# Mutating a nanobody against a Lactobacillales transcriptional regulator

Target, a transcriptional regulator from Lactobacillales (possibly one domain of it): MVRFNIKAYLMDKSLTIYRVSKESGYGYTTIHRSFNKAQSQATSLNIRDLDALARAQQMEMWQVLKELENGYQKPDPDQESLVKNKRDSKSDG

Starting nanobody: QLQLVESGGGLVQAGGSMRLSCAASRNSDIIYMGWHRQAPGKQRELVAKIYDDGTREADSVKGRFTISRDNTKNTVYLQMNSLKVEDTAVYYCAAIDDYPDDNYWGQGTQVTVSS

In silico complex, binder last:
């Protein structure tokens, strides 16, 4: 059974639960509780949590799931910041 | 607000080692800490980060650099071994608060690796 680690994923992406909440539109308390519960129970993934991660990164849910299953294959480190706020990396799309 | 104070930079010979330190002015709200660097003519790049108990180092420094944190304080360290001339850069400490996730940068410390 494949086990995934949302906390490690957030670390690899330099995402905070606050940022996921803000960018996805899901409530902070809800996401915070859900991400911490999923980490401790590691045998299931809430569809809402997958959607929250996808929306926060402007990705599709299947892409996020692929990264969670395989471990994140991070891009060139010089294209990431420790913090994503103030980075205008979005293109119109 | 949060202040970050870097120390430990300077001149070092290729193949040598150096340890950078970054102290944060408070310790209870920080969720990420890490190091970036910017070499002349290049973009600033992530070198290493630490979150809870996990660490990540950039591929370019993996096996040579290690990030760690004092478990009682908001101080992070970057142990740099087997230094190369291409590691020459200004190294910046960075931190992210827990909520909201504001980010903070240190002033930077120069690391110069001579051949």
């Amino acid at each position: 059974m494949v086990r995934f680690n949302i906390k490690a994923y957030l670390m690899d992406k330099s995402l905070t639960i606050y940022r996921v909440s803000k960018e996805s539109g899901y409530g902070y308390t809800t996401i915070h509780r859900s991400f911490n519960k999923a980490q401790s129970q590691a045998t299931s993934l809430n569809i809402r949590d997958l959607d929250a991660l996808a929306r926060a990164q402007q990705m599709e849910m299947w892409q996020v799931l692929k990264e969670l299953e395989n471990g994140y294959q991070k891009p060139d480190p010089d294209q990431e910041s420790l913090v994503k706020n103030k980075r205008d990396s979005k293109s119109d799309g | 607000q949060l202040q970050l104070v870097e120390s430990g930079g300077g001149l070092v010979q290729a193949g040598g080692s150096m340890r950078l330190s970054c102290a944060a002015s408070r310790n209870s709200d920080i969720i990420y800490m890490g190091w970036h660097r910017q070499a002349p003519g290049k973009q600033r790049e992530l070198v290493a980060k630490i979150y809870d108990d996990g660490t990540r180092e950039a591929d370019s420094v993996k096996g040579r650099f290690t990030i760690s944190r004092d478990n009682t304080k908001n101080t992070v360290y970057l142990q740099m071994n087997s230094l190369k001339v291409e590691d020459t850069a200004v190294y910046y400490c960075a931190a992210i608060d827990d909520y909201p996730d504001d980010n903070y940068w240190g002033q930077g410390t120069q690391v110069t690796v001579s051949s």

The site centred on two target helices and the loop between them. One carried hydrophobic L10 and M11 among charged K7 and D12, the loop supplied S14, L15 and T16, and the next presented I17, Y18 and R19. Target Y28, H32 and a partly acidic stretch from D76 to V83 also contributed.

Initially, binder Y32 lay against the connecting loop, CDR2 gathered around target M11, and CDR3 reached target Y18, R19, L82 and V83. Every structure and every effect on binding came from a prediction model, and none was measured.

## 1. P100T

P100T, in CDR3, ranked lower than the starting design. The proline had rested against target Y18, whereas with threonine the model could not place the nanobody reliably. Proline restricts the backbone, so it may have shaped the loop as well as supplying a contact.

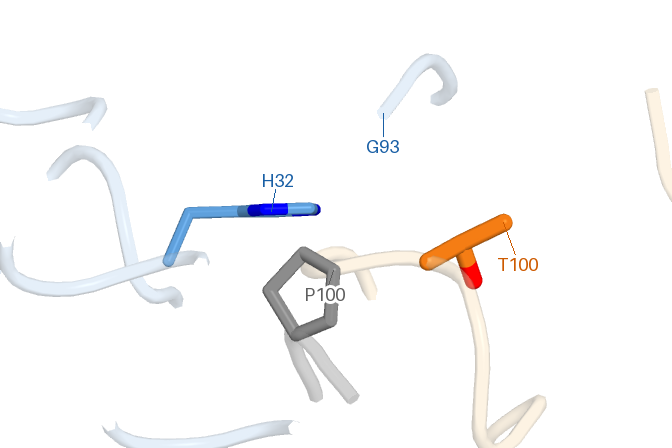
P100T with target H32 and G93, showing the old side chain in gray, the new one in orange and target residues in blue. Each close-up shows one of several predicted models, with close polar atoms joined by dashes; the discussion ignores those that don't recur across predictions.

## 2. Y32Q + D52Y

Y32Q + D52Y, in CDR1 and CDR2, gave a poorer predicted binder. Binder Y32 had hydrogen-bonded to the backbone of target L10, M11 and L15 while covering the loop and L82; binder D52 had only grazed target K7. The mutant's placement was uncertain. Losing the ring was a plausible cause, but the two mutations were not separated.

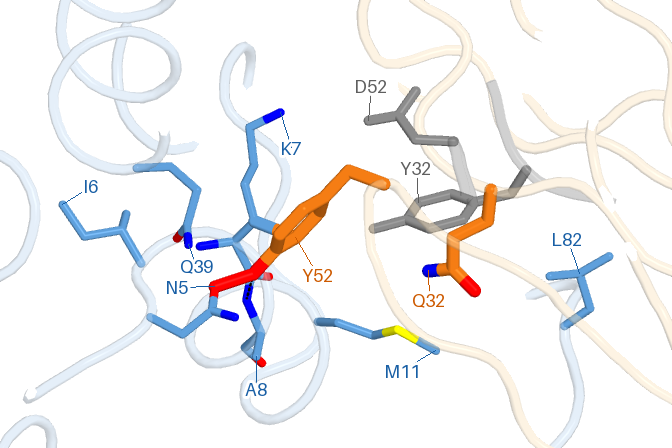
Y32Q + D52Y, with target residues including K7, M11 and L82.

## 3. Y32F + G54Y

Y32F + G54Y was predicted to strengthen binding and became the parent sequence. Phenylalanine gave up the backbone hydrogen bonds but still covered the target patch around M11, so the hydroxyl appeared dispensable in this combination. In CDR2, glycine had scarcely reached target M11, while the new tyrosine lay against N5, K7, A8 and M11 and hydrogen-bonded to N5. That added surface could explain the gain, although neither mutation was tested alone.

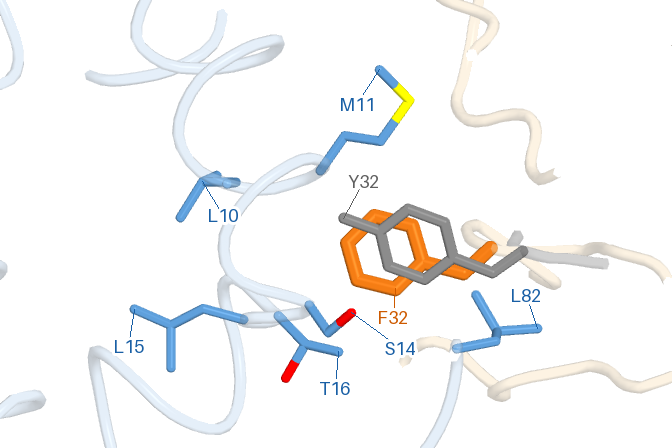
Y32F among target L10, M11, S14, L15, T16 and L82.

## 4. I30D + E57Y

I30D + E57Y ranked higher, and both mutations were carried forward. In CDR1, I30 had made no lasting contact, but aspartate met target T16 and I17 and hydrogen-bonded to the backbone of I17 and Y18. A carboxylate generally suits the exposed amides at the start of a helix. CDR2 position 57 had no consistent partner before or after. Elsewhere, binder K49 gained a hydrogen bond to target S14 and CDR3 lost contacts with target Y28, so the benefit could not be assigned to one interaction.

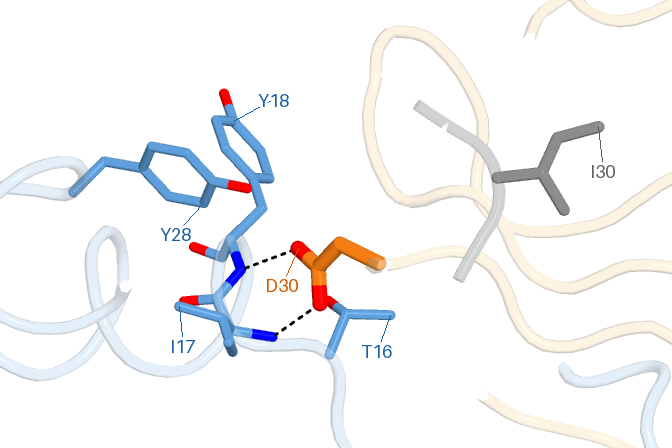
I30D with target T16, I17, Y18 and Y28.

## 5. D52E + P100T

D52E + P100T was expected to reduce affinity sharply. The longer glutamate kept the salt bridge to target K7, and threonine brushed target Y18, where proline had no persistent contact in this parent sequence. However, the nanobody moved, and its D98 took over from D30 at target I17. Either mutation might have caused that rearrangement.

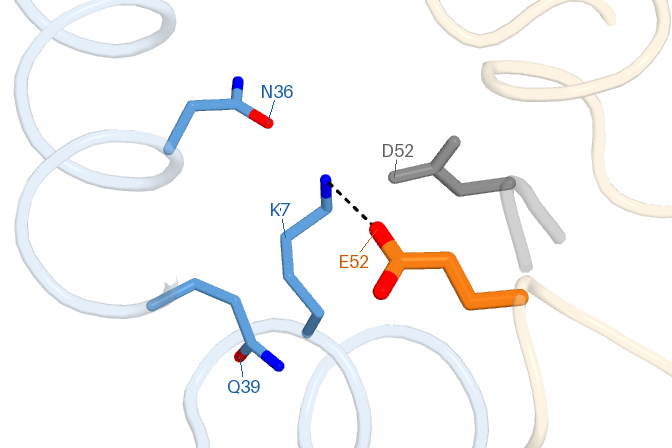
D52E with target K7, N36 and Q39.

## 6. Y99S

The CDR3 mutation Y99S was predicted to be helpful and entered the parent sequence. Both side chains only skimmed target Y18, so the local contacts did not explain the result. Binder D101 gained packing against target R19, and binder R56 against target K74, while binder D98 lost contacts. Removing a bulky, little-used ring may have let the loop settle differently.

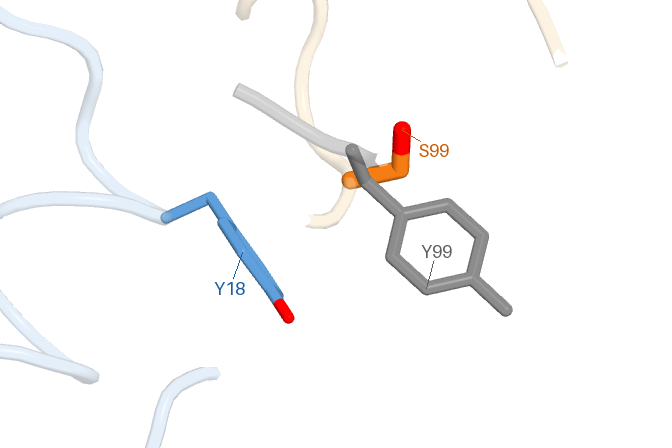
Y99S beside target Y18.

## 7. P100T

Now next to S99, P100T again ranked lower. Proline's packing against target Y18 dwindled to a glancing contact. Binder D98 picked up target T16, I17 and the Y18 backbone, while binder F32 lost target S14. The nonpolar proline ring seemed a better partner for the tyrosine than threonine was.

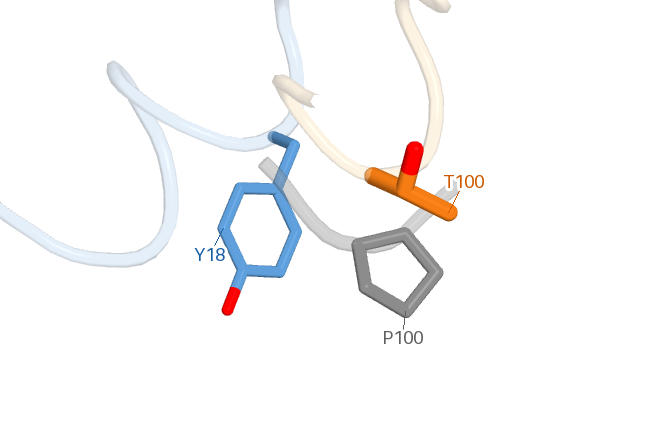
P100T beside target Y18.

## 8. D29E + F32H

Together, the CDR1 mutations D29E + F32H were predicted to weaken binding. Glutamate lost the hydrogen bond that binder D29 had made to target H32. The new histidine hydrogen-bonded to the backbone of target L15 but no longer reached L10, T16 or L82. The nanobody also moved, giving up contacts with target E80 and S81. A polar ring may have suited this partly hydrophobic patch less well, though D29E could share the blame.

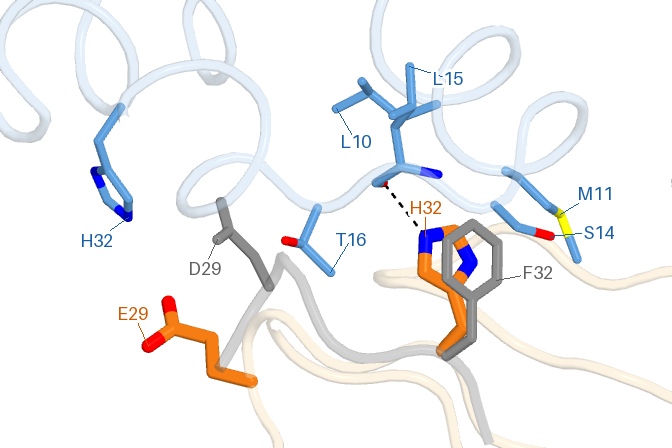
D29E + F32H with target L10, M11, S14, L15, T16 and H32.

## 9. R56K + D98S

R56K + D98S made a poorer predicted binder. In CDR2, arginine had formed a salt bridge with target E80 while lying against the like-charged K74; lysine paired with target D12 instead. In CDR3, serine packed against target Y18, which aspartate had hardly reached. These gains came with a changed pose that separated the framework from target E80, S81 and L82, perhaps the greater cost.

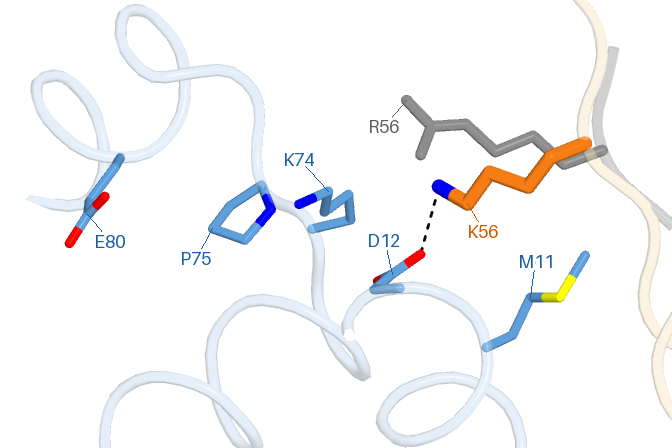
R56K with target M11, D12, K74, P75 and E80.

## 10. D97N

D97N, in CDR3, ranked far lower. Neither residue did more than graze target T16, so direct contacts offered no explanation. The nanobody changed position and lost framework contacts with target E80, S81 and L82. The aspartate may have supported the loop's conformation or its charge balance.

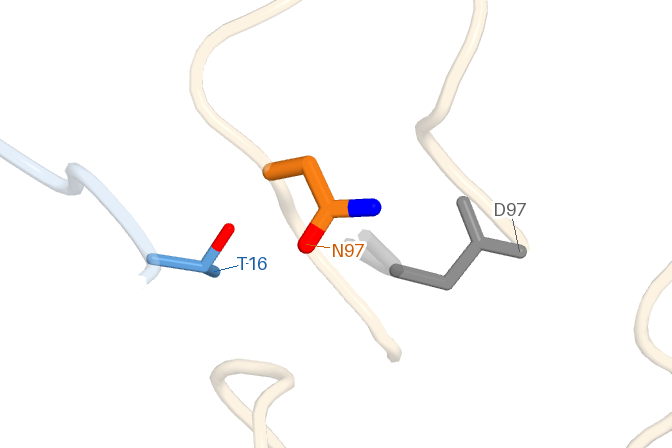
D97N beside target T16.

## 11. P100I

P100I was predicted to be harmful. Like threonine, isoleucine kept only a marginal contact with target Y18, while binder D98 gained a backbone hydrogen bond there and binder F32 lost target S14. Since both a polar and a nonpolar replacement fared worse, proline's shape probably mattered more than hydrophobicity alone.

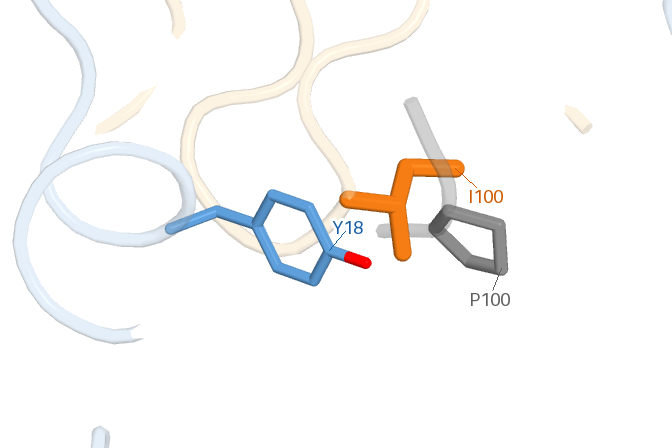
P100I beside target Y18.

## 12. D101E + N103D

A large drop in predicted affinity followed D101E + N103D, both in CDR3. Binder D101 had formed a salt bridge with target R19, and binder N103 had rested on target V83. No dependable complex emerged for the mutant. The longer acid may have fitted poorly, or the added charge may have been unfavorable beside a valine.

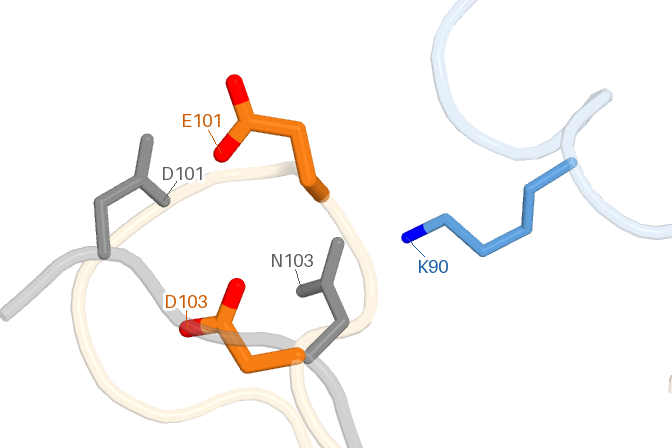
D101E + N103D with target K90.

## 13. K49V + D101W

K49V + D101W ranked far below the parent sequence. In CDR2, K49 had hydrogen-bonded to target S14 and the M11 backbone and paired with target E80, while binder D101 had paired with target R19. Neither replacement could form those salt bridges, and the model found no convincing arrangement. The share of each loss remained unknown.

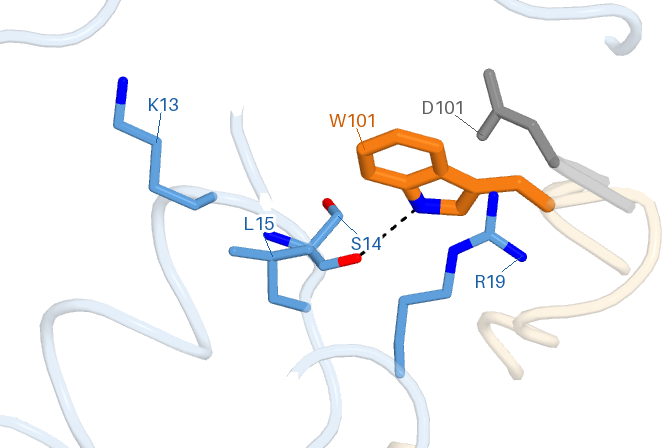
D101W with target K13, S14, L15 and R19.

## 14. F32M

F32M was expected to enhance affinity and was kept. Methionine retained target L10, M11 and S14 but gave up L15, T16 and L82. Binder I96 gained target S14, while binder L46 and K49 lost target E80. The smaller footprint at position 32 did not itself explain the improvement; a flexible nonpolar chain may simply have fitted the remaining patch better.

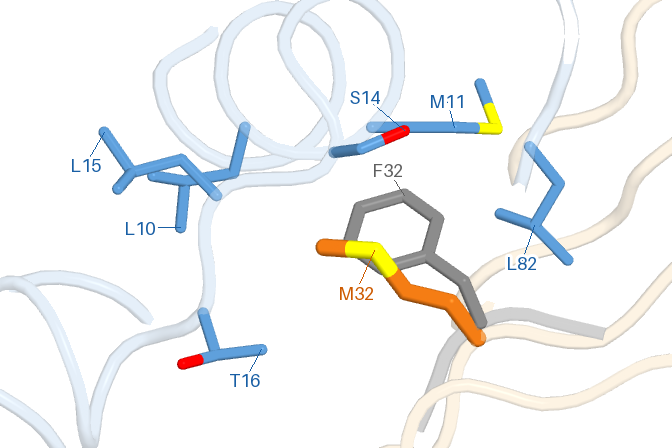
F32M among target L10, M11, S14, L15, T16 and L82.

## 15. R56I

R56I was predicted to weaken binding greatly. Isoleucine still touched target M11 but could not replace the salt bridge that arginine now made with target D12. The nanobody moved, its Y54 losing target M11 and its H36 and K49 losing target L82. Positive charge probably helped here, though lysine had reached D12 in round 9 and that double mutant still ranked lower.

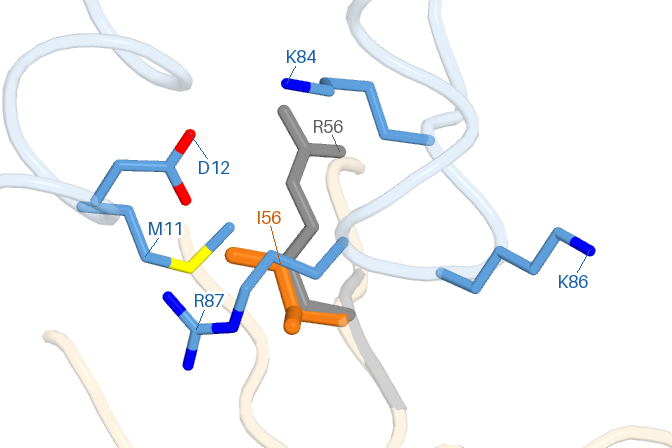
R56I with target M11, D12, K84, K86 and R87.

## 16. M32I + P100T

M32I + P100T produced a much poorer predicted binder. Isoleucine held none of methionine's contacts with target L10, M11 and S14, and threonine again only brushed target Y18. In the altered pose, binder I96 also left target S14 and L82. A shorter, branched chain may have lacked the necessary reach, but P100T had already been unfavorable alone.

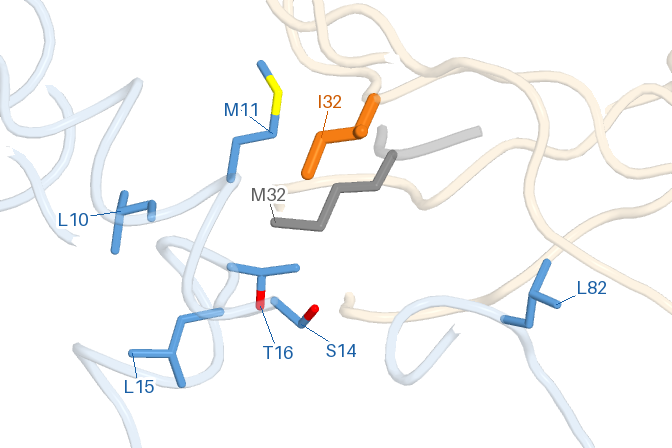
M32I with target L10, M11, S14, L15, T16 and L82.

## 17. Y51R

The CDR2 mutation Y51R was predicted to be very harmful. Tyrosine had lain across target K7, L10 and M11, and with arginine the binding mode became uncertain. Putting a positive charge beside a lysine and two hydrophobic residues, while removing an aromatic surface, was a likely cause.

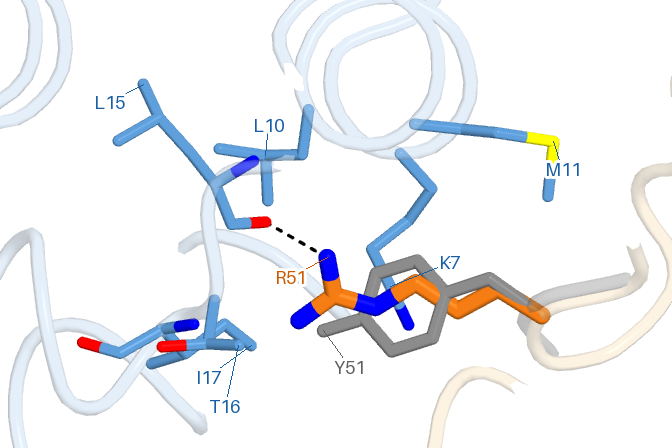
Y51R with target residues including K7, L10 and M11.

## 18. D101I

D101I ranked lower than the parent sequence. Aspartate had hydrogen-bonded to target T16, touched Y18 and formed the salt bridge with R19; isoleucine kept only packing against R19. As the nanobody repositioned, its CDR1 contacts rearranged and its H36 and K49 lost target L82. This polar corner appeared to prefer a short acid.

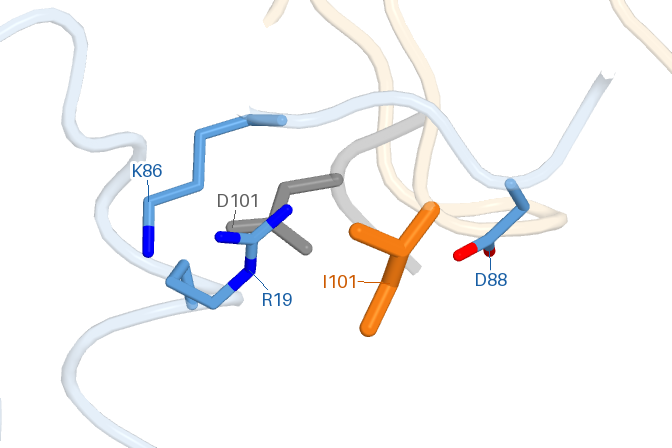
D101I with target R19, K86 and D88.

## The resulting design and the target's preferences

The best design was the one from round 14: QLQLVESGGGLVQAGGSMRLSCAASRNSDDIMMGWHRQAPGKQRELVAKIYDDYTRYADSVKGRFTISRDNTKNTVYLQMNSLKVEDTAVYYCAAIDDSPDDNYWGQGTQVTVSS

It carried I30D + Y32M + G54Y + E57Y + Y99S, ranked far higher than the start and had a confidently predicted interface.

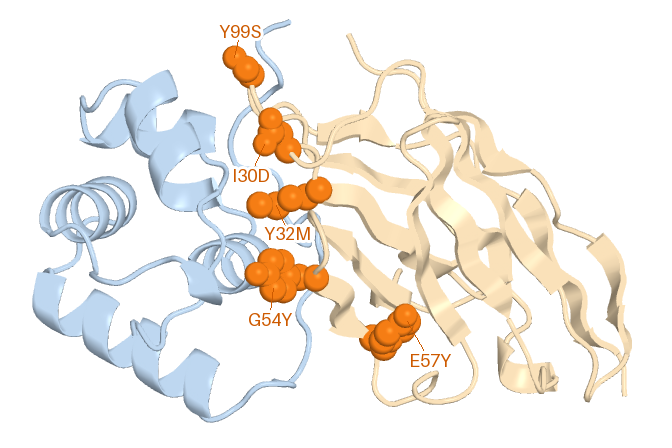
The whole final complex, with the target in pale blue, the binder in pale orange and side chains that differ from the start as orange spheres.

The predictions favored nonpolar and aromatic cover around target L10 and M11: methionine at binder position 32, ahead of phenylalanine, with tyrosines at 51 and 54, although Y54 was never tested alone. Charge pairs bordered this core, joining binder D52 to target K7, binder R56 to target D12 and binder D101 to target R19. Binder H36, K49 and I96 held target L82, and binder N103 and W105 covered target V83.

In CDR3, the predictions favored aspartate at 97 and 101, serine over tyrosine at 99, and proline at 100 against target Y18. Binder D30, introduced together with Y57, ended up hydrogen-bonded to target H32, while binder D98 engaged target Y28 and the backbone of I17 and Y18.

The changes to avoid, on these predictions, were hydrophobic replacements for binder R56 or D101, arginine at 51, asparagine at 97 and branched residues at 100. Lengthening an aspartate to glutamate, or placing glutamine, histidine or isoleucine at 32, also ranked lower, but that evidence came only from paired mutations.